The target is a eukaryotic Armadillo/beta-catenin repeat family protein.

Target sequence: MGDNLMQQSVSLLQVKDPLFKRMGASRLARFAIDDERRMKIVEIGGAQHLLNMLESARDDRTRKEALKALFAISKSGQDSNLSAN

Starting nanobody, numbered sequentially along its chain: QVQLVESGGRLVQTGGSLRLSCAASGDLSNVLLMGWFRQAPGKEREFVAAIRWSTGSTYYADSVAGRFTISRDNAKNTVALQMNSLKPEDTAIYYCAALDDRGSYYLELYWGQGTQVTVSS

The predicted pose of the binder on its target:
Amino acid sequence: MGDNLMQQSVSLLQVKDPLFKRMGASRLARFAIDDERRMKIVEIGGAQHLLNMLESARDDRTRKEALKALFAISKSGQDSNLSAN
Amino acid sequence: QVQLVESGGRLVQTGGSLRLSCAASGDLSNVLLMGWFRQAPGKEREFVAAIRWSTGSTYYADSVAGRFTISRDNAKNTVALQMNSLKPEDTAIYYCAALDDRGSYYLELYWGQGTQVTVSS
């Protein structure tokens, strides 16, 4: 259903400009609403690209967005504390 | 499949130092990242530090950069957080976390039970 948008978001992680990397990571975190979506994001390479984003980041905001997305695409029952509000 | 046990949290004075330890057990061969988060009363759990398990590369929140050091002891499967120049704002429950690749496109995030750090004026 949202496969094209997920692919676009993973592609944004590979763009040089950190603003676009953060946009891609934020969108992937929002798509990760259930285990099927989380597993799909991993299937299309999202986890590896988020790790690459984390490793190449030069600022804390970019590191935080990569980590937030990595945690969001992991098993949801263990993420509840990260979204406390 | 991964179990995490933190230790070392206690009461310390402002300006003091403290070393937290996290003992990891189970199958660590596919762990992507290990790290530390903290949660102060009334606040969201926040990132503190992480280490890339395969490379040893380290990452820090701006609020702790230069004061805290994350490290890995491969011989003991432990992750440590050396905390120097502690401030009252560092008061929180500190949680060890591990991001594990379970295969079949499945990531799992494991948490320890947390260890309390209190920094007094």

All structures and outcomes here were computed by structure prediction, and none was confirmed by experiment.

The first candidate, L32G+L107D+L109I, scored far below the starting nanobody, which remained the working design. Binder L32 had rested on target L51, L107 on target V42, I73 and S74, and L109 on target F71. The candidate could not be placed reliably. A charge in the largely nonpolar site of L107 is a plausible cause, though not an isolated one.

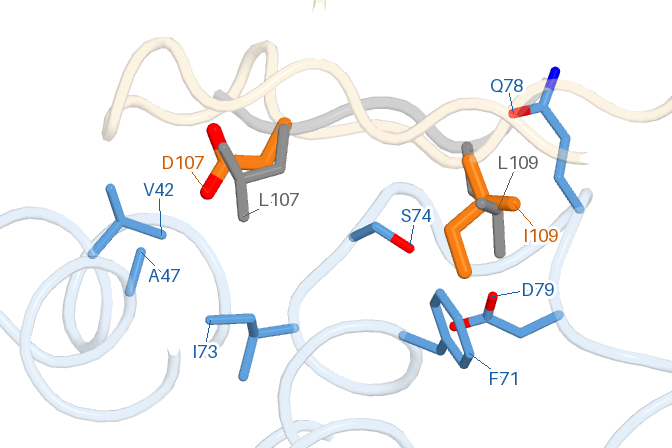
L107D+L109I laid onto the earlier pose near target V42, F71 and I73, with old side chains gray, new ones orange and target residues blue. In every panel, a dashed line is a polar contact in that particular model; the text goes by what most predictions agree on, which may be fewer bonds.

E108L scored about level with the working design and was not kept. In the binder's CDR3 loop, glutamate had only grazed target S74 and K75, whereas leucine lay against K75. The pose shifted and binder Y105 and L107 left target V42, so gains and losses may have cancelled.

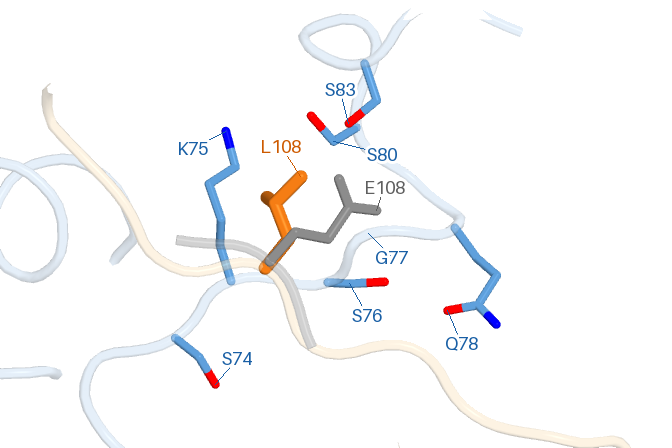
E108L beside target S74, K75 and G77.

L33V+L109R also left the score about unchanged and was set aside. Binder residue 33 moved from target L51 and L54 to L67. Arginine gave up target F71 and approached the like-charged R38, but hydrogen-bonded to S74 and paired its backbone with K75 and G77, perhaps in compensation.

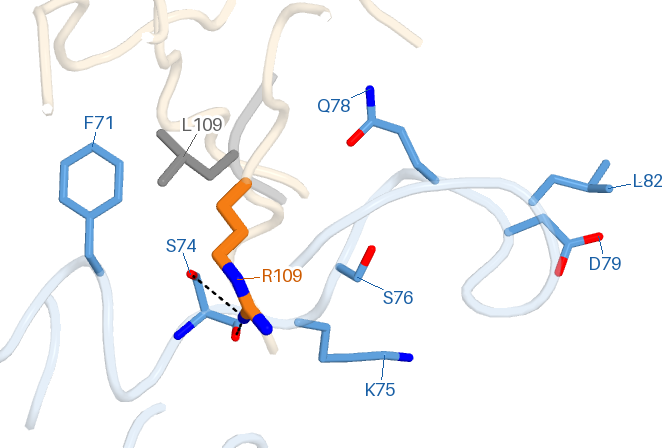
L109R with target F71, S74, K75 and S76.

With L33I+Y105G+L109D, the score fell far below that of the working design. Binder Y105 had covered target M39, V42 and E43, a surface that glycine hardly reached. Aspartate put a charge against target F71, and isoleucine moved to target L67. Either the missing ring or the new charge could have been costly.

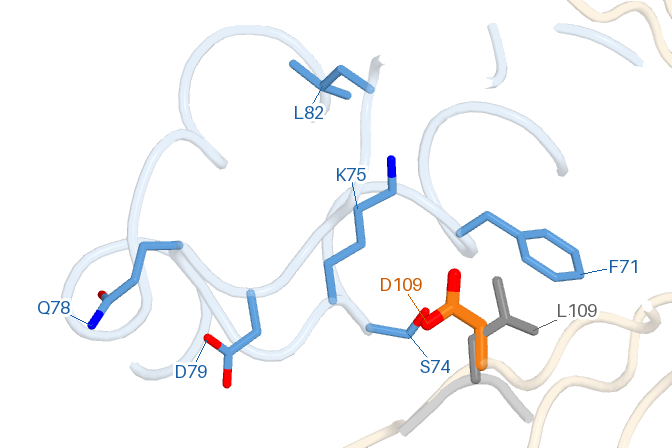
L109D near target F71 and S74.

R52S+L99Q+L107I scored far below the working design. Serine lost the arginine's salt bridge to target E55 and its contact with L51. Glutamine replaced nonpolar packing against target L70 with hydrogen bonds to that residue's backbone and to S74. Isoleucine still reached target V42, but the shifted pose lacked its backbone bond to K75. The new polar bonds apparently did not repay these losses.

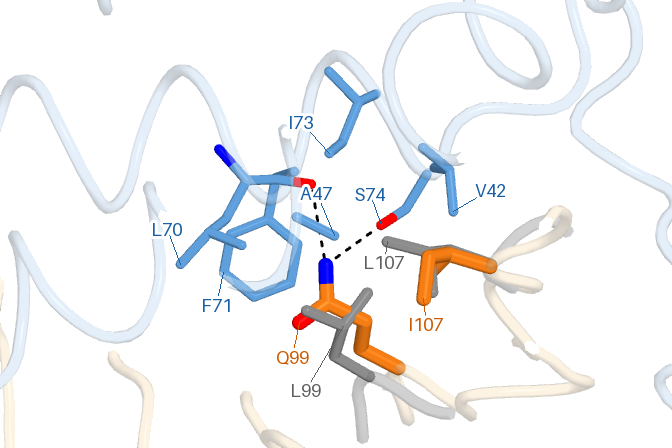
L99Q+L107I among target V42, A47, L70 and S74.

L99Q+Y105V+L107F came in far below the working design too. It altered the CDR3 side chains that had met target L70, M39 and I73, among others. No dependable pose emerged, so there were no new contacts to explain the drop.

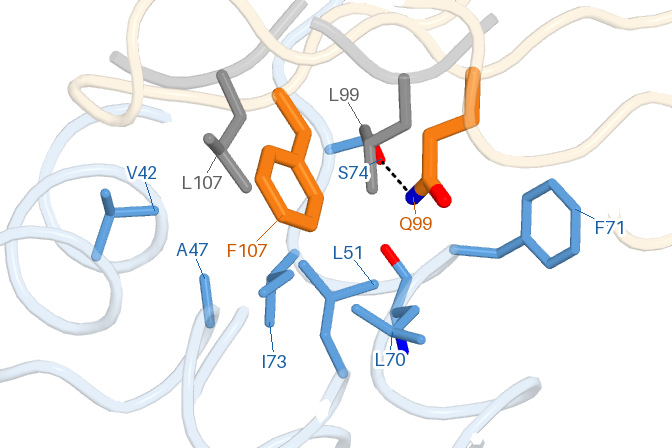
L99Q+L107F with target V42, L70 and I73.

Y59K scored above the working design and took its place. The CDR2 tyrosine had lain against target L54, E55 and R63. Lysine hydrogen-bonded to the backbone of target E55 and A57, while binder R52 gained bonds to target Q48 and N52, and binder S57 to target E55. A flexible amine suits the exposed carbonyls at a helix end, which probably outweighed the nearby positive charge of target R63.

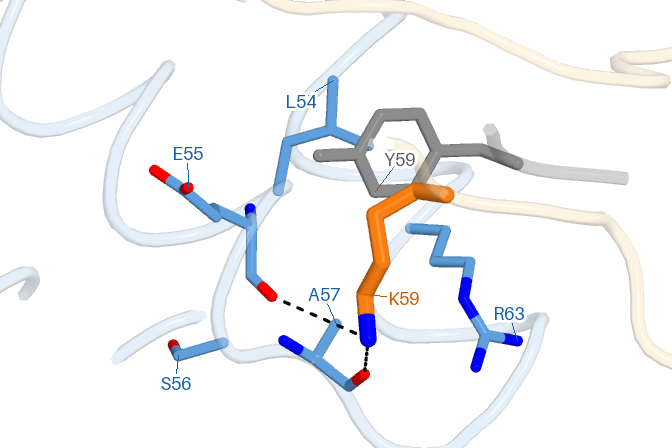
Y59K beside target E55, A57 and R63.

R52D+K59Y+S104G scored far below the new working design. Aspartate turned the salt bridge with target E55 into a meeting of like charges, and the returning tyrosine undid the lysine's backbone bonds. Both probably hurt, whereas binder residue 104 made only glancing contact before and after.

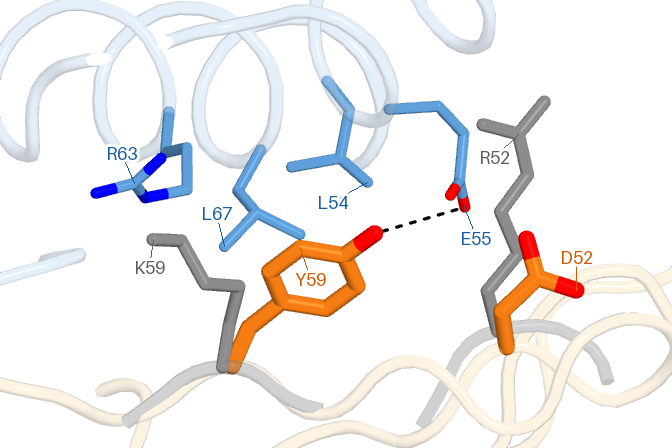
R52D+K59Y near target L54, E55 and R63, with the old binder laid onto the new pose.

The candidate L33R+S57G+L109F landed far below the working design. It put a charge where binder L33 had met target L51 and L54, removed the serine that bonded to target E55, and enlarged the side chain facing target F71. Without a trustworthy pose, the cause stayed unresolved.

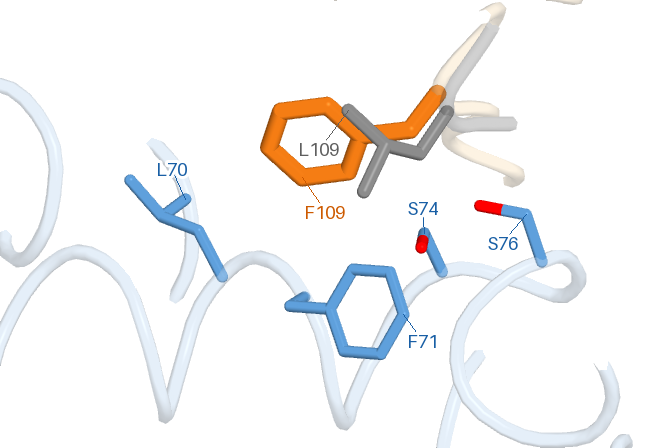
L109F with target L70, F71 and S74.

For L33V+L107G, the score was far below the working design's. The binder adopted a different pose, with valine on target F71 and the glycine backbone bonded to target K64. Since L33V had been tolerated alongside L109R, the likelier cause was losing the leucine that had sat between target V42, I73 and S74.

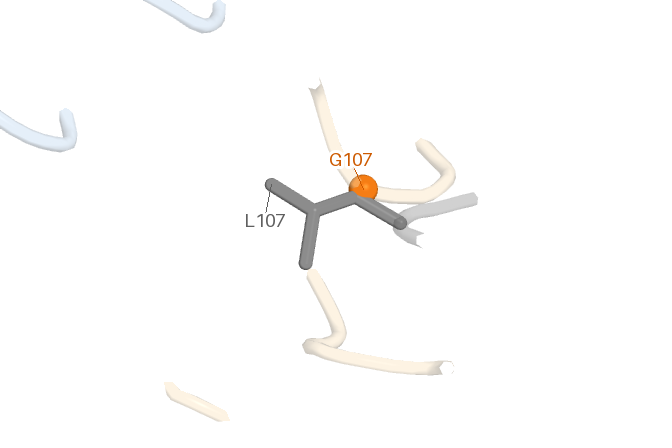
L107G, with the old binder laid onto the new pose and no target residue close enough to draw.

L33S+L99T+L107F likewise scored far below the working design. Two leucines that had covered target L51, L54 and L70 became small and polar, and a third became a bulky ring. Lost nonpolar contact or crowding could be responsible, but the pose was too uncertain to tell.

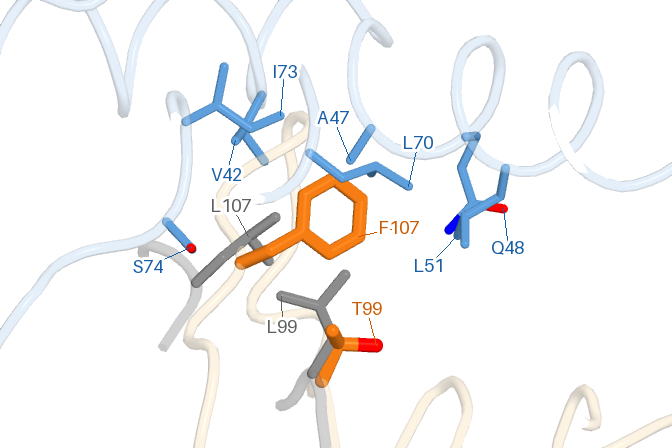
L99T+L107F laid onto the earlier pose near target V42, L70 and I73.

K59Y+Y105G+L109D finished far below the working design. The hydrogen bonds gained with binder K59 disappeared, and glycine again abandoned target M39 and E43. Aspartate bonded to target S74 and paired its backbone with K75 and G77, evidently too little to rescue the combination.

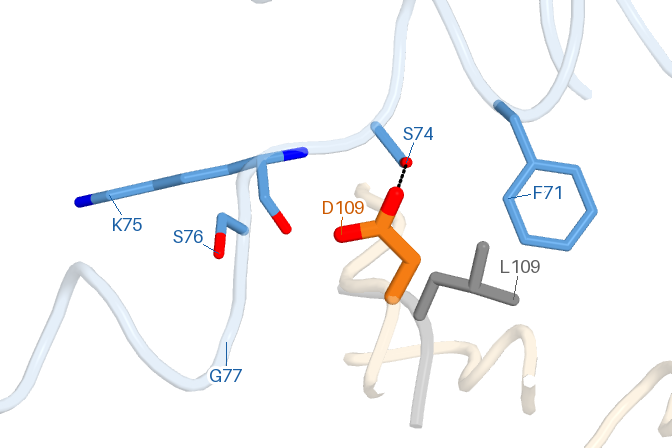
L109D beside target F71, S74, K75 and G77.

N30G+L107I+E108Y scored above the working design, and all three substitutions were carried forward. Tyrosine lay across target K75 and G77, where glutamate had made little contact. Isoleucine kept target V42, S74 and the backbone bond to K75. Binder L109 and W111 gained backbone bonds to target G77 and Q78, and binder Y110 settled on target G77. Binder residue 30 had no lasting contact in either form, so a closer fit of CDR3 along this target loop is the likeliest explanation, although no substitution was tested alone.

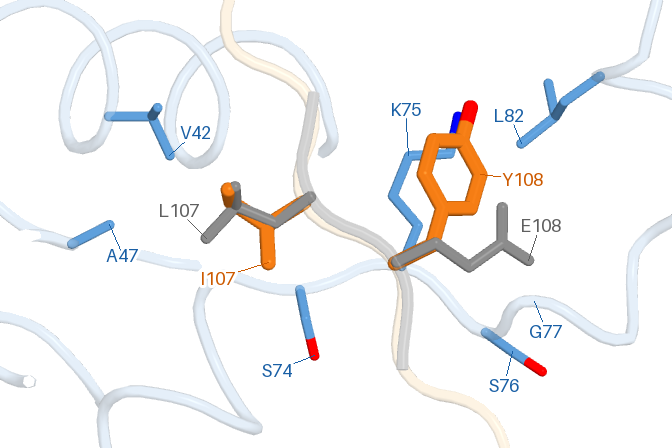
L107I+E108Y with target V42, S74, K75 and G77.

R52K scored below this working design. Lysine preserved the salt bridge to target E55 but lost the hydrogen bonds to Q48 and N52 and the contact with L51. Arginine's value therefore seems to have come from more than its charge, since its broad tip can engage several neighbors at once.

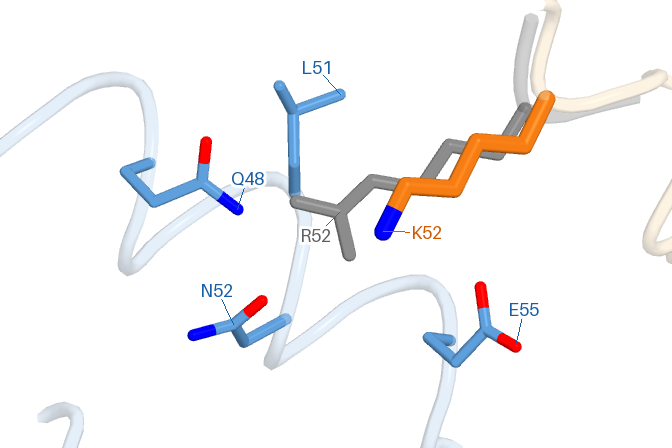
R52K among target Q48, L51, N52 and E55.

L33V+R52S+L109H roughly tied with the working design and was not adopted. Valine and serine largely withdrew from target L51 and E55. Histidine retained target F71 and the backbone pairing, while adding a hydrogen bond to S74 and packing from S74 to S76. Gains on the loop may have offset losses on the helix.

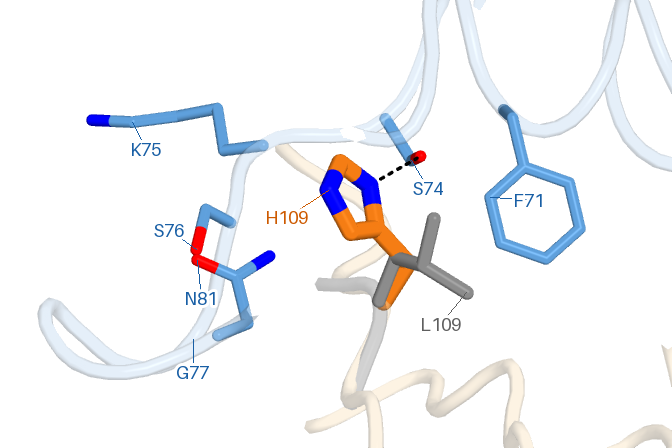
L109H beside target F71, S74, K75 and G77.

Y105N+Y110H fell below the working design. Asparagine still touched target M39, V42 and E43, though it offers less surface than tyrosine. Histidine let go of target G77, and binder W111 lost its backbone bond to target Q78. A looser fit at either site could account for the decline.

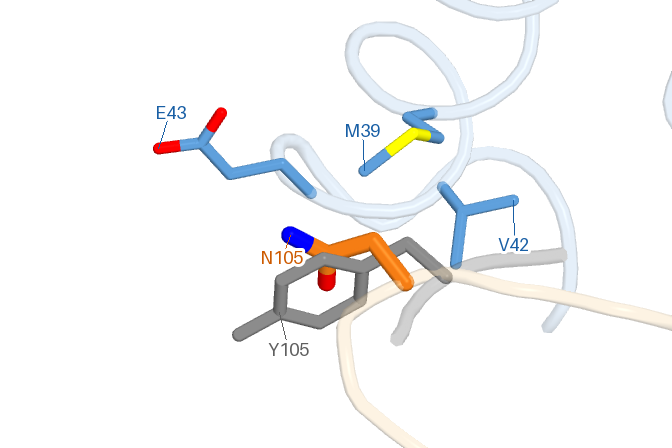
Y105N with target M39, V42 and E43.

R52I+S104G scored above the working design and replaced it. Isoleucine traded the arginine's salt bridge and hydrogen bonds for packing against target L54 and E55. Binder T55 and K59 gained contact with target E55 and L54 respectively, while glycine had no stable partner. The salt bridge was thus dispensable, perhaps because close packing served instead, though glycine may also have helped by reshaping CDR3.

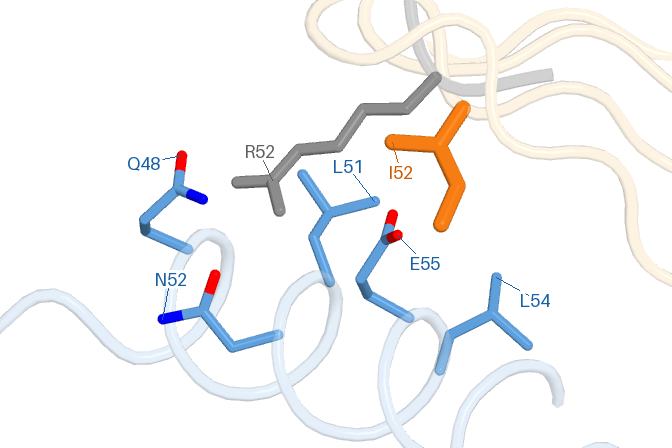
R52I near target L51, L54 and E55.

I107V scored about even with the working design and was not retained. Valine touched target V42 in place of A47, I73 and S74, and kept the backbone bond to K75. The site appears to accept aliphatic side chains of slightly different sizes.

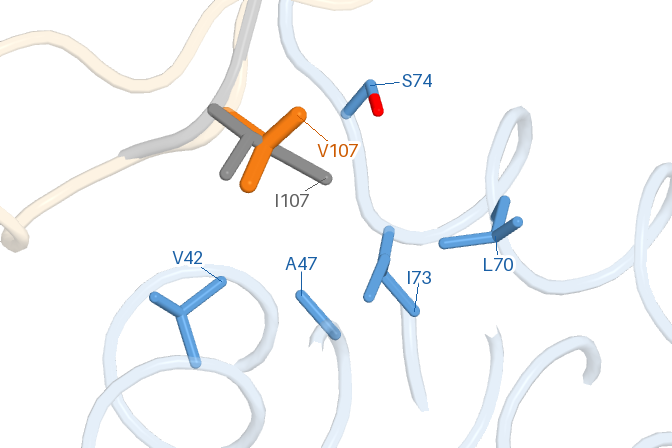
I107V among target V42, A47, I73 and S74.

The best design overall carried N30G+R52I+Y59K+S104G+L107I+E108Y. It scored far above the start, with a confidently predicted interface.

Final sequence: QVQLVESGGRLVQTGGSLRLSCAASGDLSGVLLMGWFRQAPGKEREFVAAIIWSTGSTKYADSVAGRFTISRDNAKNTVALQMNSLKPEDTAIYYCAALDDRGGYYIYLYWGQGTQVTVSS

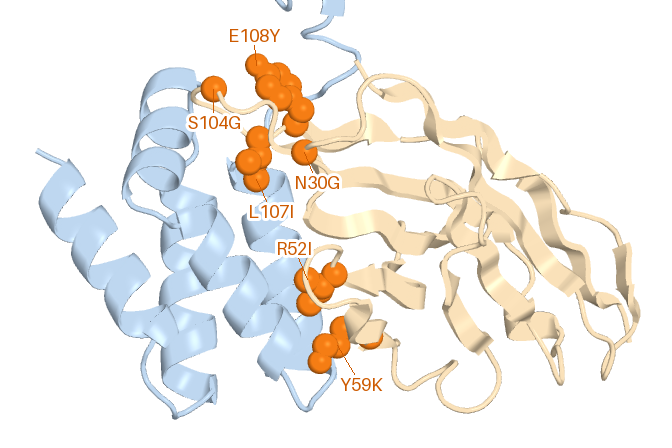
The whole final complex, with the target pale blue, the binder pale orange and side chains that differ from the start as orange spheres.

The predictions favor a binder that covers the target's helices with nonpolar side chains: binder L32 and L33 on target L51, F47 on target L67, L99 on target L70, and F37, L109 and W111 on target F71. They also favor pairing the CDR3 backbone with target K75 and G77. Around that pairing, the preferred binder residues were a branched aliphatic at 107, tyrosines at 108 and 110 along the target loop, and tyrosine at 105 against target M39. In CDR2, they favor lysine at 59 to reach the backbone of target E55, and isoleucine at 52, tested only together with glycine at 104. Binder position 109 tolerated arginine or histidine in combinations where they bonded to target S74.

The predictions disfavor lysine at binder position 52. They also argue against aspartate at binder 52, 107 or 109, glycine at 105 or 107, phenylalanine at 107, and polar residues at 33 or 99, although each of these warnings rests on candidates with several substitutions.